The target is a copper ion binding protein from Actinomycetes, possibly a single domain of it.

Target sequence: MRGVRNRLPGRIVEPPSAASSTAPPSGTSQSLTITIKDFGYQGPVSVSPGAKITVKNEDTQAHTVTSDDGKAFDAAVDGAGGTVQFTAPTTPGSYPYHCAYHSNMHGTLVVK

Starting binder sequence: SEAEARLRKALKEGAPYEEVKDAYADYKKDIKDMADRGEIPSPGQQKLYTYANKNLQSLKENGKPLPPQ

Predicted structure:
């Protein structure tokens, strides 16, 4: 029948499979999502003015995404799989943020 | 704490935006002070933080507290 010929699968196995393109950062081509895991923030660093950002908390502890200036945004998310949305600032700039409960958690949201 | 009690009362009574905002600001200061000392707010304190945050947004946008769940 087909021995070692890769008539049926070989091309599938070879295509673009640079093996290196396992997965792009998922936050770029989806809804903008900040994922919180292991007391750390993952997700888009740069967003458009006024973008809706989803915060998904994968920790059992509650967390927040709180701008350091205390005014630009303050999104509180429950633990155990909580989610919340907030709107990014409309003024372009760099917005460092933290967790209000865990002072060693930091991130930066760039609006451009 | 006193800030916590004020905030809970303001939310329960449907206080105006500015009153809830002021109580929430004091409460946030207490939470930040705890975190700066390496203390973690209790689950109830964290839930109050979240509820107040969402309630203030609803008051600002709609003039009403959060709708019942």
């Amino acid at each position: 029948m087909r021995g070692v010929r890769n008539r049926l699968p070989g091309r599938i196995v070879e295509p673009p499979s640079a093996a290196s393109s396992t997965a792009p950062p998922s936050g770029t081509s989806q809804s903008l999502t900040i994922t919180i895991k292991d007391f750390g923030y993952q997700g888009p660093v740069s967003v458009s003015p006024g973008a809706k950002i989803t915060v998904k908390n994968e920790d059992t502890q509650a967390h927040t995404v709180t701008s350091d200036d205390g005014k630009a945004f303050d999104a509180a998310v429950d633990g155990a799989g909580g989610t919340v949305q907030f709107t990014a600032p409309t003024t372009p700039g760099s917005y460092p943020y933290h967790c209000a409960y865990h002072s060693n958690m930091h991130g930066t949201l760039v609006v451009k | 704490s006193e800030a916590e009690a004020r905030l809970r009362k303001a939310l329960k009574e449907g206080a105006p935006y500015e009153e809830v905002k002021d109580a929430y600001a004091d409460y946030k200061k207490d939470i930040k002070d705890m975190a700066d000392r390496g203390e973690i707010p209790s689950p109830g304190q964290q839930k109050l933080y979240t509820y107040a945050n969402k309630n203030l947004q609803s008051l600002k946008e709609n003039g009403k507290p959060l709708p019942p769940q």

All structures and binding effects here are predictions rather than measurements, and they may be mistaken.

Q: In the starting binder's third helix, Gln46 rests against target Ala62 and Tyr101, with a backbone hydrogen bond to the latter. Asn53 hydrogen-bonds to the side chain and backbone of target Asp74. What do p.Gln46Met and p.Asn53Tyr do?

A: Computed binding goes up, and this variant becomes the incumbent, the best design so far. Met46 keeps both packing partners without the hydrogen bond. Tyr53 lies across target Asp74, Ala75 and Ala76 and hydrogen-bonds to the backbone of target Gln85. Binder Tyr24 loses its bond to target Asp74, but broader packing may outweigh the lost polar contacts.

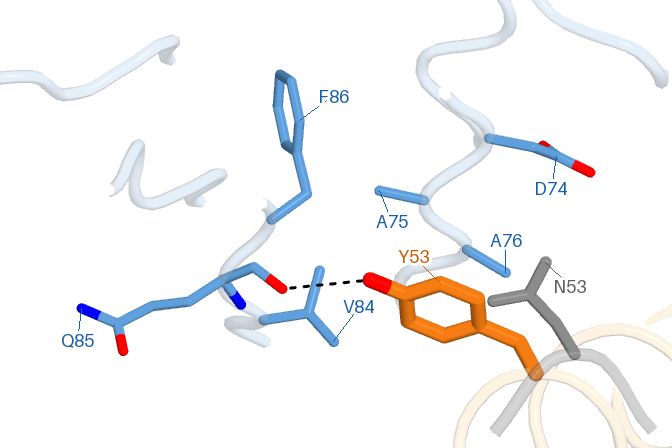
The p.Asn53Tyr mutation near target Asp74, Ala76 and Gln85, with the old side chain gray, the new one orange and target residues blue. Only one of the repeated predictions is pictured each time, with dashes for its possible hydrogen bonds; a bond that most other predictions lack is treated as absent in the text.

Q: Binder Asp26, in the second helix, and Pro68, in the tail, make no lasting contact with the target. Do p.Asp26Ala and p.Pro68Arg matter?

A: The pair is predicted to be harmless, with no real gain, so the incumbent stays. Neither new residue engages the target, which probably explains why the added positive charge counts for little.

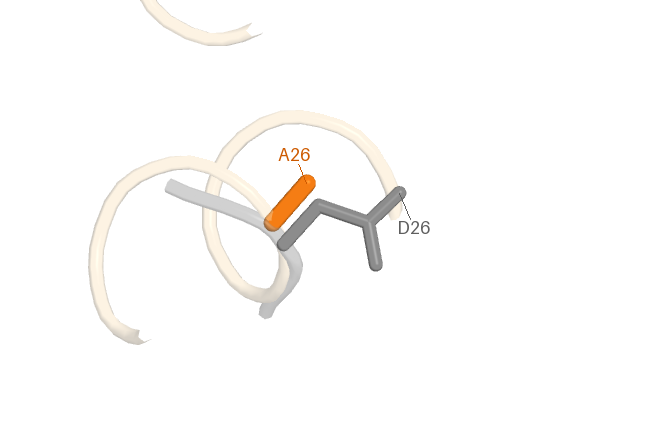
The p.Asp26Ala mutation, with no target residue near enough to draw.

Q: Binder Ile31, in the second helix, leans on target Tyr101, while binder Tyr53 covers target Asp74 to Ala76 and bonds to the Gln85 backbone. How do p.Ile31Met and p.Tyr53Phe fare?

A: Predicted binding is much weaker, and the variant is dropped. It has no reliable placement on the target, so its contacts cannot be read. Phenylalanine lacks the hydroxyl that could bond to the target's backbone, though the more flexible Met31 may share the blame.

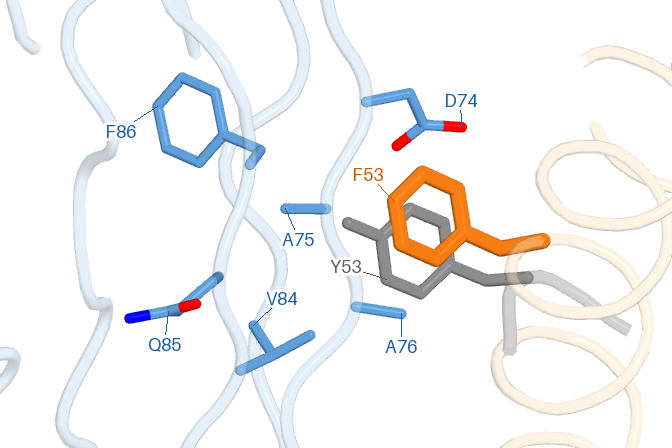
The p.Tyr53Phe mutation beside target Asp74, Ala76 and Gln85.

Q: In a binder loop, Glu39 grazes target Tyr101, and Ile40 grazes target Tyr101 and His102. What follows from p.Glu39Leu and p.Ile40Trp?

A: Computed binding goes down, and the incumbent holds. Leu39 finds no steady partner, Trp40 nestles against target Phe39 and His102, and binder Met46 gains a backbone hydrogen bond to target Tyr101. These added contacts do not explain the decline.

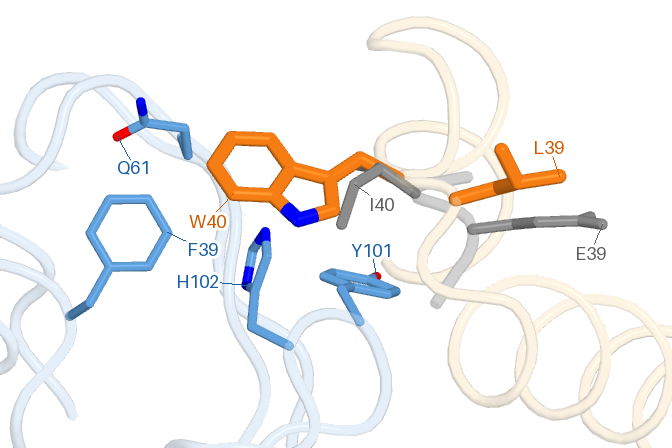
The p.Ile40Trp and p.Glu39Leu mutations near target Phe39, Tyr101 and His102.

Q: From the binder's second helix, Tyr24 brushes target Asp74 and Lys28 forms a salt bridge with it. What happens with p.Tyr24His and p.Lys28His?

A: Together they are predicted to be very damaging and are not kept. The model cannot settle on a bound arrangement. Histidine is shorter than lysine and mostly uncharged at neutral pH, so losing the salt bridge is a plausible cause.

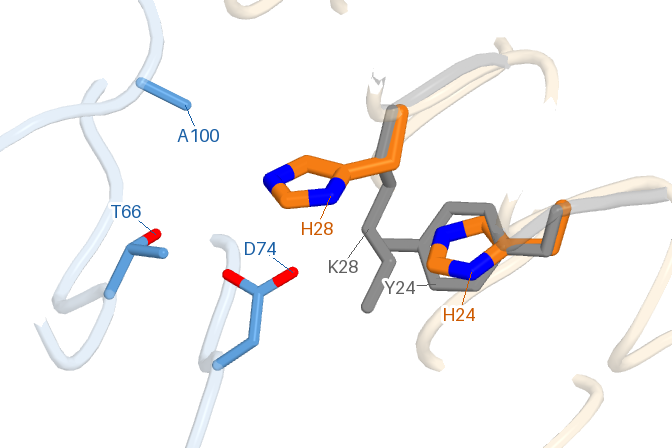
The p.Lys28His and p.Tyr24His mutations, overlaid on the incumbent's pose, near target Thr66, Asp74 and Ala100.

Q: Binder Met46 sits against target Ala62 and Tyr101. A helical turn away, binder Tyr49 touches target Thr64, Asp74, Ala76, Ala100 and Tyr101 and hydrogen-bonds to Asp74. What is the effect of p.Met46Trp with p.Tyr49Phe?

A: Computed binding goes down sharply, leaving the incumbent in place. The variant's position on the target is uncertain. Phe49 has no hydroxyl to offer the target's aspartate, and the bulky Trp46 may crowd its site.

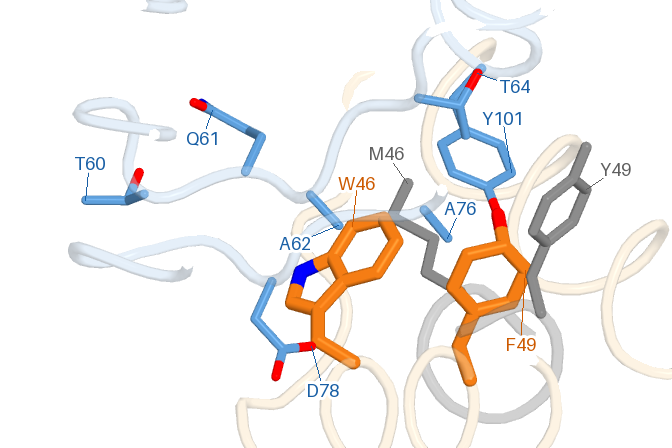
The p.Tyr49Phe and p.Met46Trp mutations near target Ala62, Thr64 and Tyr101.

Q: Binder Lys28 and Tyr49 both hold target Asp74, by a salt bridge and a hydrogen bond respectively. What about p.Lys28Leu and p.Tyr49His?

A: This combination is predicted to be very harmful and is discarded. No dependable complex emerges. Leucine cannot pair with a charge, and histidine reaches less far than tyrosine, so the aspartate may lose two partners at once.

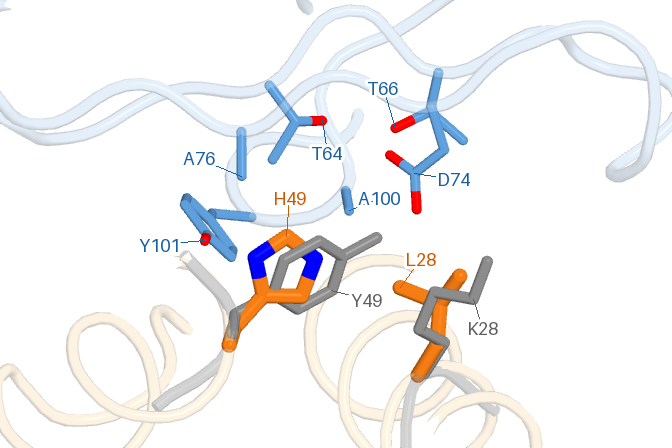
The p.Tyr49His and p.Lys28Leu mutations, overlaid on the incumbent's pose, around target Thr64, Asp74 and Tyr101.

Q: Next to binder Tyr49, with its bond to target Asp74, binder Thr50 rests on target Ala76. How does the binder take p.Tyr49Phe and p.Thr50Trp?

A: Predicted binding is far weaker, and the incumbent remains. The docking is again unresolved. Both variants containing Phe49 fare badly, which suggests that the hydroxyl matters, but each also introduces a tryptophan that might not fit.

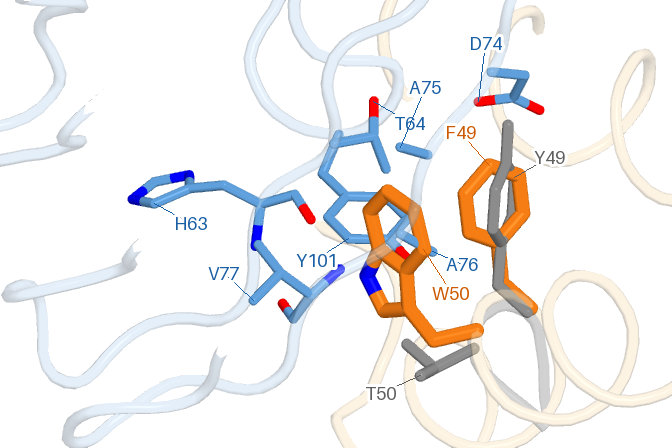
The p.Tyr49Phe and p.Thr50Trp mutations, overlaid on the incumbent's pose, near target Asp74, Ala76 and Val77.

Q: Binder Glu39 only skims target Tyr101, whereas binder Met46 packs against both that ring and target Ala62. What comes of p.Glu39Met and p.Met46Leu?

A: Computed binding goes down steeply, so neither is retained. The model gives no trustworthy pose. Leucine is hydrophobic like methionine, but its shorter, branched shape may suit this patch poorly. Removing the loop's charge could also contribute.

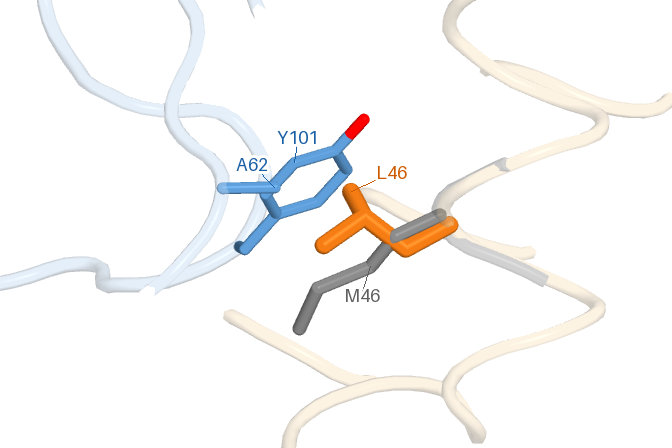
The p.Met46Leu mutation, overlaid on the incumbent's pose, beside target Ala62 and Tyr101.

Q: Binder Val20, in the second helix, has no regular target partner. Binder Tyr53 spans target Asp74 to Ala76 and reaches the Gln85 backbone. What do p.Val20Leu and the reversion p.Tyr53Asn bring?

A: They are predicted to be helpful, and the variant is the new incumbent. Asn53 hydrogen-bonds to the backbone of target Asp74 and Ala76 and packs against Ala76, while binder Tyr24 regains its bond to target Asp74. Leu20 stays out of the interface, so any effect it has is probably indirect. The first variant's gain may therefore owe more to Met46 than to Tyr53.

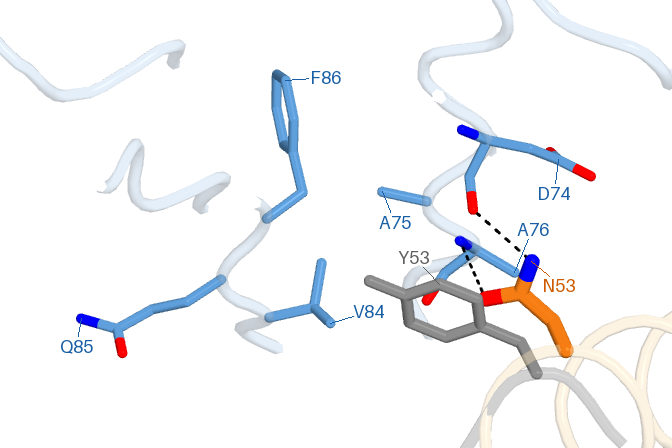
The p.Tyr53Asn mutation near target Asp74, Ala76 and Gln85.

Q: Binder Tyr49 hydrogen-bonds to target Asp74 amid packing that extends from Thr64 to Tyr101, and binder Asn53 grips the target backbone at Asp74 and Ala76. What results from p.Tyr49Arg with p.Asn53Tyr?

A: Predicted binding is much stronger, and this variant takes over as incumbent. Arg49 forms a salt bridge with target Asp74 while still lying against target Thr64 and Tyr101. Tyr53 covers target Asp74 to Ala76, now touches Val84 too, and bonds to the Gln85 backbone. Binder Thr50 gains packing with target Val77 and Asp78, plus a hydrogen bond to Asp78. A second positive charge at Asp74 is a likely benefit, although the two mutations may work together.

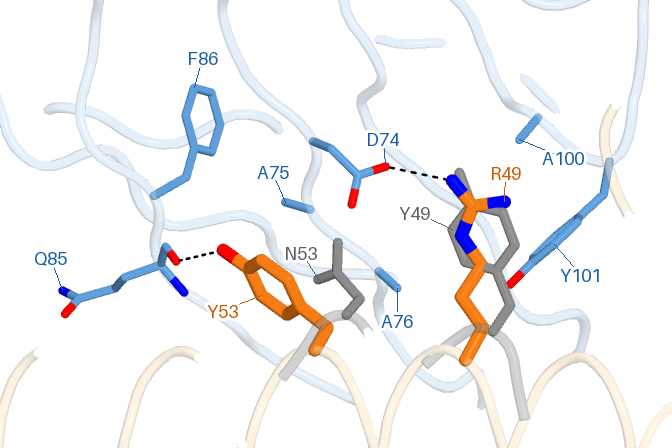
The p.Tyr49Arg and p.Asn53Tyr mutations near target Asp74, Ala76, Gln85 and Tyr101.

Q: Binder Pro41, in the loop before the third helix, abuts target Tyr101. Binder Tyr53 contacts the target strands carrying Asp74 and Gln85. How do p.Pro41Glu and p.Tyr53Met turn out?

A: The pair is predicted to be severely damaging, and the incumbent stands. No convincing binding mode is found. Methionine is poorly equipped to replace tyrosine's hydrogen bond, and glutamate swaps a rigid, nonpolar contact for a flexible, charged side chain.

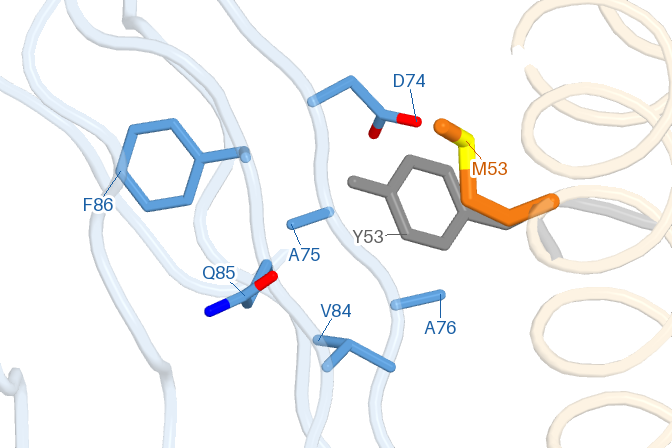
The p.Tyr53Met mutation, overlaid on the incumbent's pose, near target Ala76, Val84 and Gln85.

Q: Binder Tyr24 hydrogen-bonds to target Asp74, and Gln57, farther along the binder's third helix, bonds to the backbone of target Gln85. What do the conservative mutations p.Tyr24Phe and p.Gln57Asn do?

A: Computed binding goes down a long way, and both are set aside. Neither new residue maintains a target contact. Phe24 lacks the hydroxyl and Asn57 is one carbon shorter, so two small chemical changes appear to cost two useful hydrogen bonds.

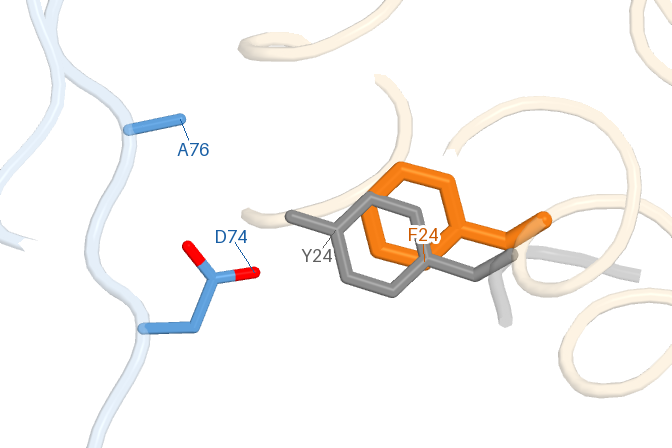
The p.Tyr24Phe mutation near target Asp74 and Ala76.

Q: Binder Ile40 lightly touches target Tyr101 and His102, and binder Gln57 bonds to the target's Gln85 backbone. What changes with p.Ile40His and p.Gln57Tyr?

A: These are predicted to be tolerated, with binding about level, and the incumbent is kept. His40 hydrogen-bonds to target His102, and Tyr57 both packs against and hydrogen-bonds to target Gln85. However, binder Arg49 loses touch with target Thr64, and binder Tyr53 with target Ala76. The gains and losses may cancel.

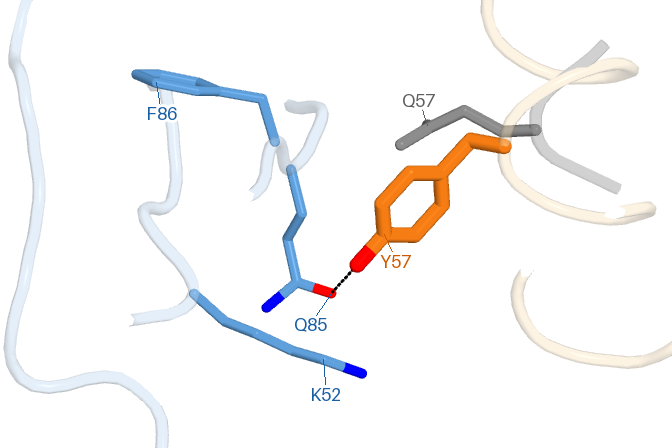
The p.Gln57Tyr mutation near target Lys52, Gln85 and Phe86.

Q: At the same binder positions, Ile40 by target Tyr101 and His102 and Gln57 by target Gln85, how do p.Ile40Tyr and p.Gln57Ser compare with the incumbent?

A: Predicted binding is considerably weaker, so they are not adopted. Tyr40 lies against both target rings and hydrogen-bonds to His102, but Ser57 no longer engages the target. Position 57 seems to need reach: glutamine and tyrosine contact target Gln85, whereas asparagine and serine fall short.

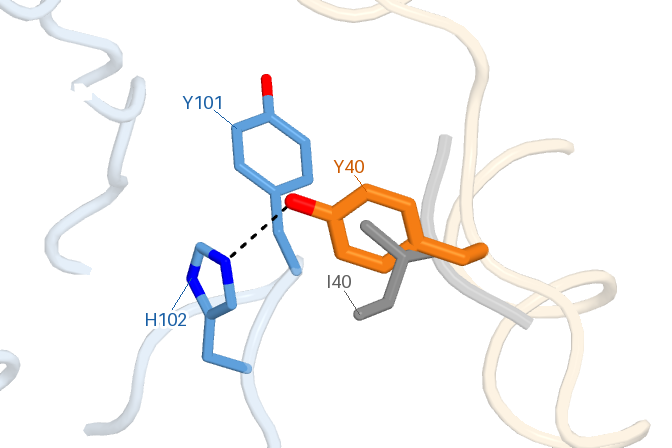
The p.Ile40Tyr mutation beside target Tyr101 and His102.

Q: Binder Met46 meets target Ala62 and Tyr101, and binder Tyr53 lies over target Asp74 to Ala76 and Val84, bonding to the Gln85 backbone. What is the outcome of p.Met46Leu and p.Tyr53Leu?

A: The double mutation is predicted to be highly harmful and is rejected. The binder cannot be placed with confidence. Leu46 may again be the wrong shape, and Leu53 lacks the hydrogen-bonding side chain that tyrosine and asparagine both supply.

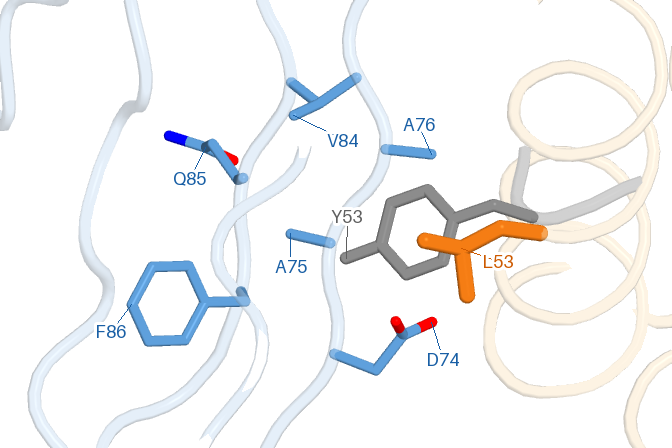
The p.Tyr53Leu mutation, overlaid on the incumbent's pose, near target Ala76, Val84 and Gln85.

Q: Binder Pro41 and Met46 both press on target Tyr101, with Met46 also touching target Ala62. What happens under p.Pro41Tyr and p.Met46Arg?

A: Computed binding goes down heavily, and the incumbent is unchanged. The modelled complex is too uncertain to interpret. Arginine would bring a charge to a largely nonpolar contact, and replacing proline with a large ring may reshape the loop.

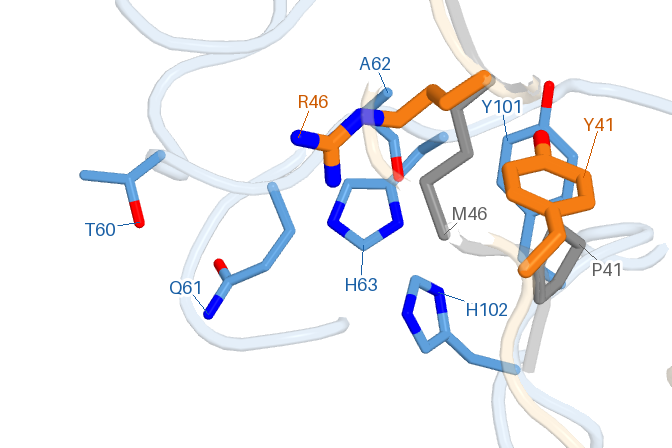
The p.Met46Arg and p.Pro41Tyr mutations, overlaid on the incumbent's pose, near target Ala62, Tyr101 and His102.

Q: Binder Met46 rests on target Ala62 and Tyr101, while binder Arg49 touches target Thr64 and Tyr101 and pairs with target Asp74. How do p.Met46Gln and p.Arg49Lys perform?

A: Predicted binding is much weaker, and the variant is not carried forward. It yields no credible pose. Lysine keeps the charge but lacks arginine's flat, branched tip, which can pack and make several hydrogen bonds at once. Gln46 was compatible with the starting interface, which casts suspicion on Lys49 without isolating it.

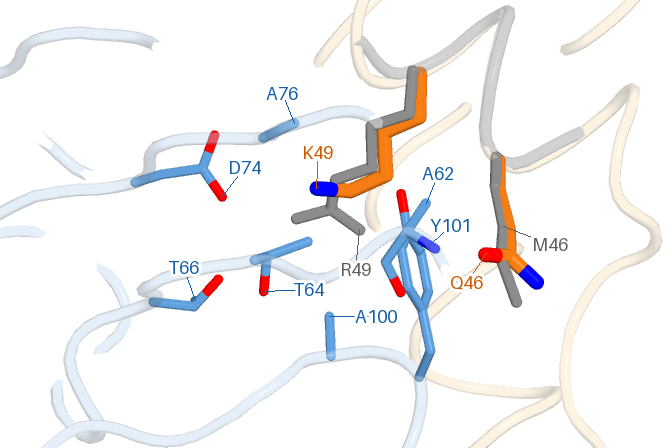
The p.Arg49Lys and p.Met46Gln mutations, overlaid on the incumbent's pose, near target Ala62, Asp74 and Tyr101.

The best design overall carries p.Val20Leu, p.Gln46Met, p.Tyr49Arg and p.Asn53Tyr. Its predicted binding is far stronger than the starting binder's, and its interface is modelled with confidence.

Final binder sequence: SEAEARLRKALKEGAPYEELKDAYADYKKDIKDMADRGEIPSPGQMKLRTYAYKNLQSLKENGKPLPPQ

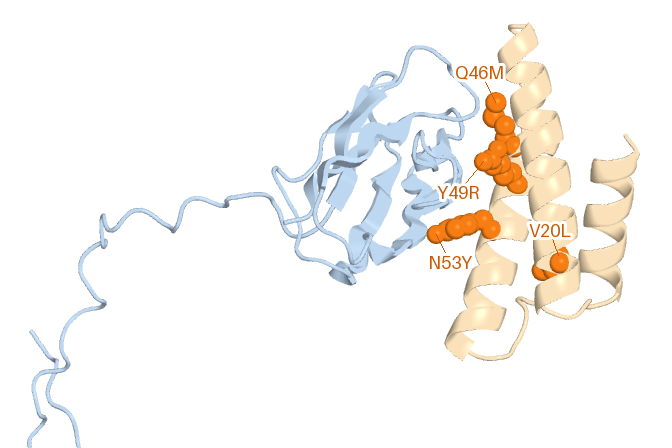
The final complex, with the target pale blue, the binder pale orange and side chains that differ from the start as orange spheres.

The predictions favor a binder that surrounds target Asp74 with partners: a hydrogen bond from Tyr24 and salt bridges from Lys28 and Arg49. Around target Tyr101 they favor modest nonpolar side chains, namely binder Ile31, Pro41 and Met46, the last also touching target Ala62.

Along the target's strands, the preferred side chains combine fit with hydrogen bonding. Binder Thr50 packs against target Ala76 to Asp78 and bonds to Asp78. Binder Tyr53, alongside Arg49, covers target Asp74 to Ala76 and Val84 and bonds to the Gln85 backbone, and position 57 needs a polar group long enough to reach that same target residue. Binder Lys54 adds packing on target Val84, and binder Glu61 a salt bridge with target Lys52, though neither was varied.

Because mutations came in pairs, individual effects remain inferences. With that caution, the predictions argue against stripping polar groups from binder positions 24, 28, 49 and 53, shortening position 57, or replacing Pro41 or Met46. Larger rings at position 40 add contacts without any predicted gain, and even look-alike swaps, such as lysine for Arg49, appear in variants with much weaker computed binding.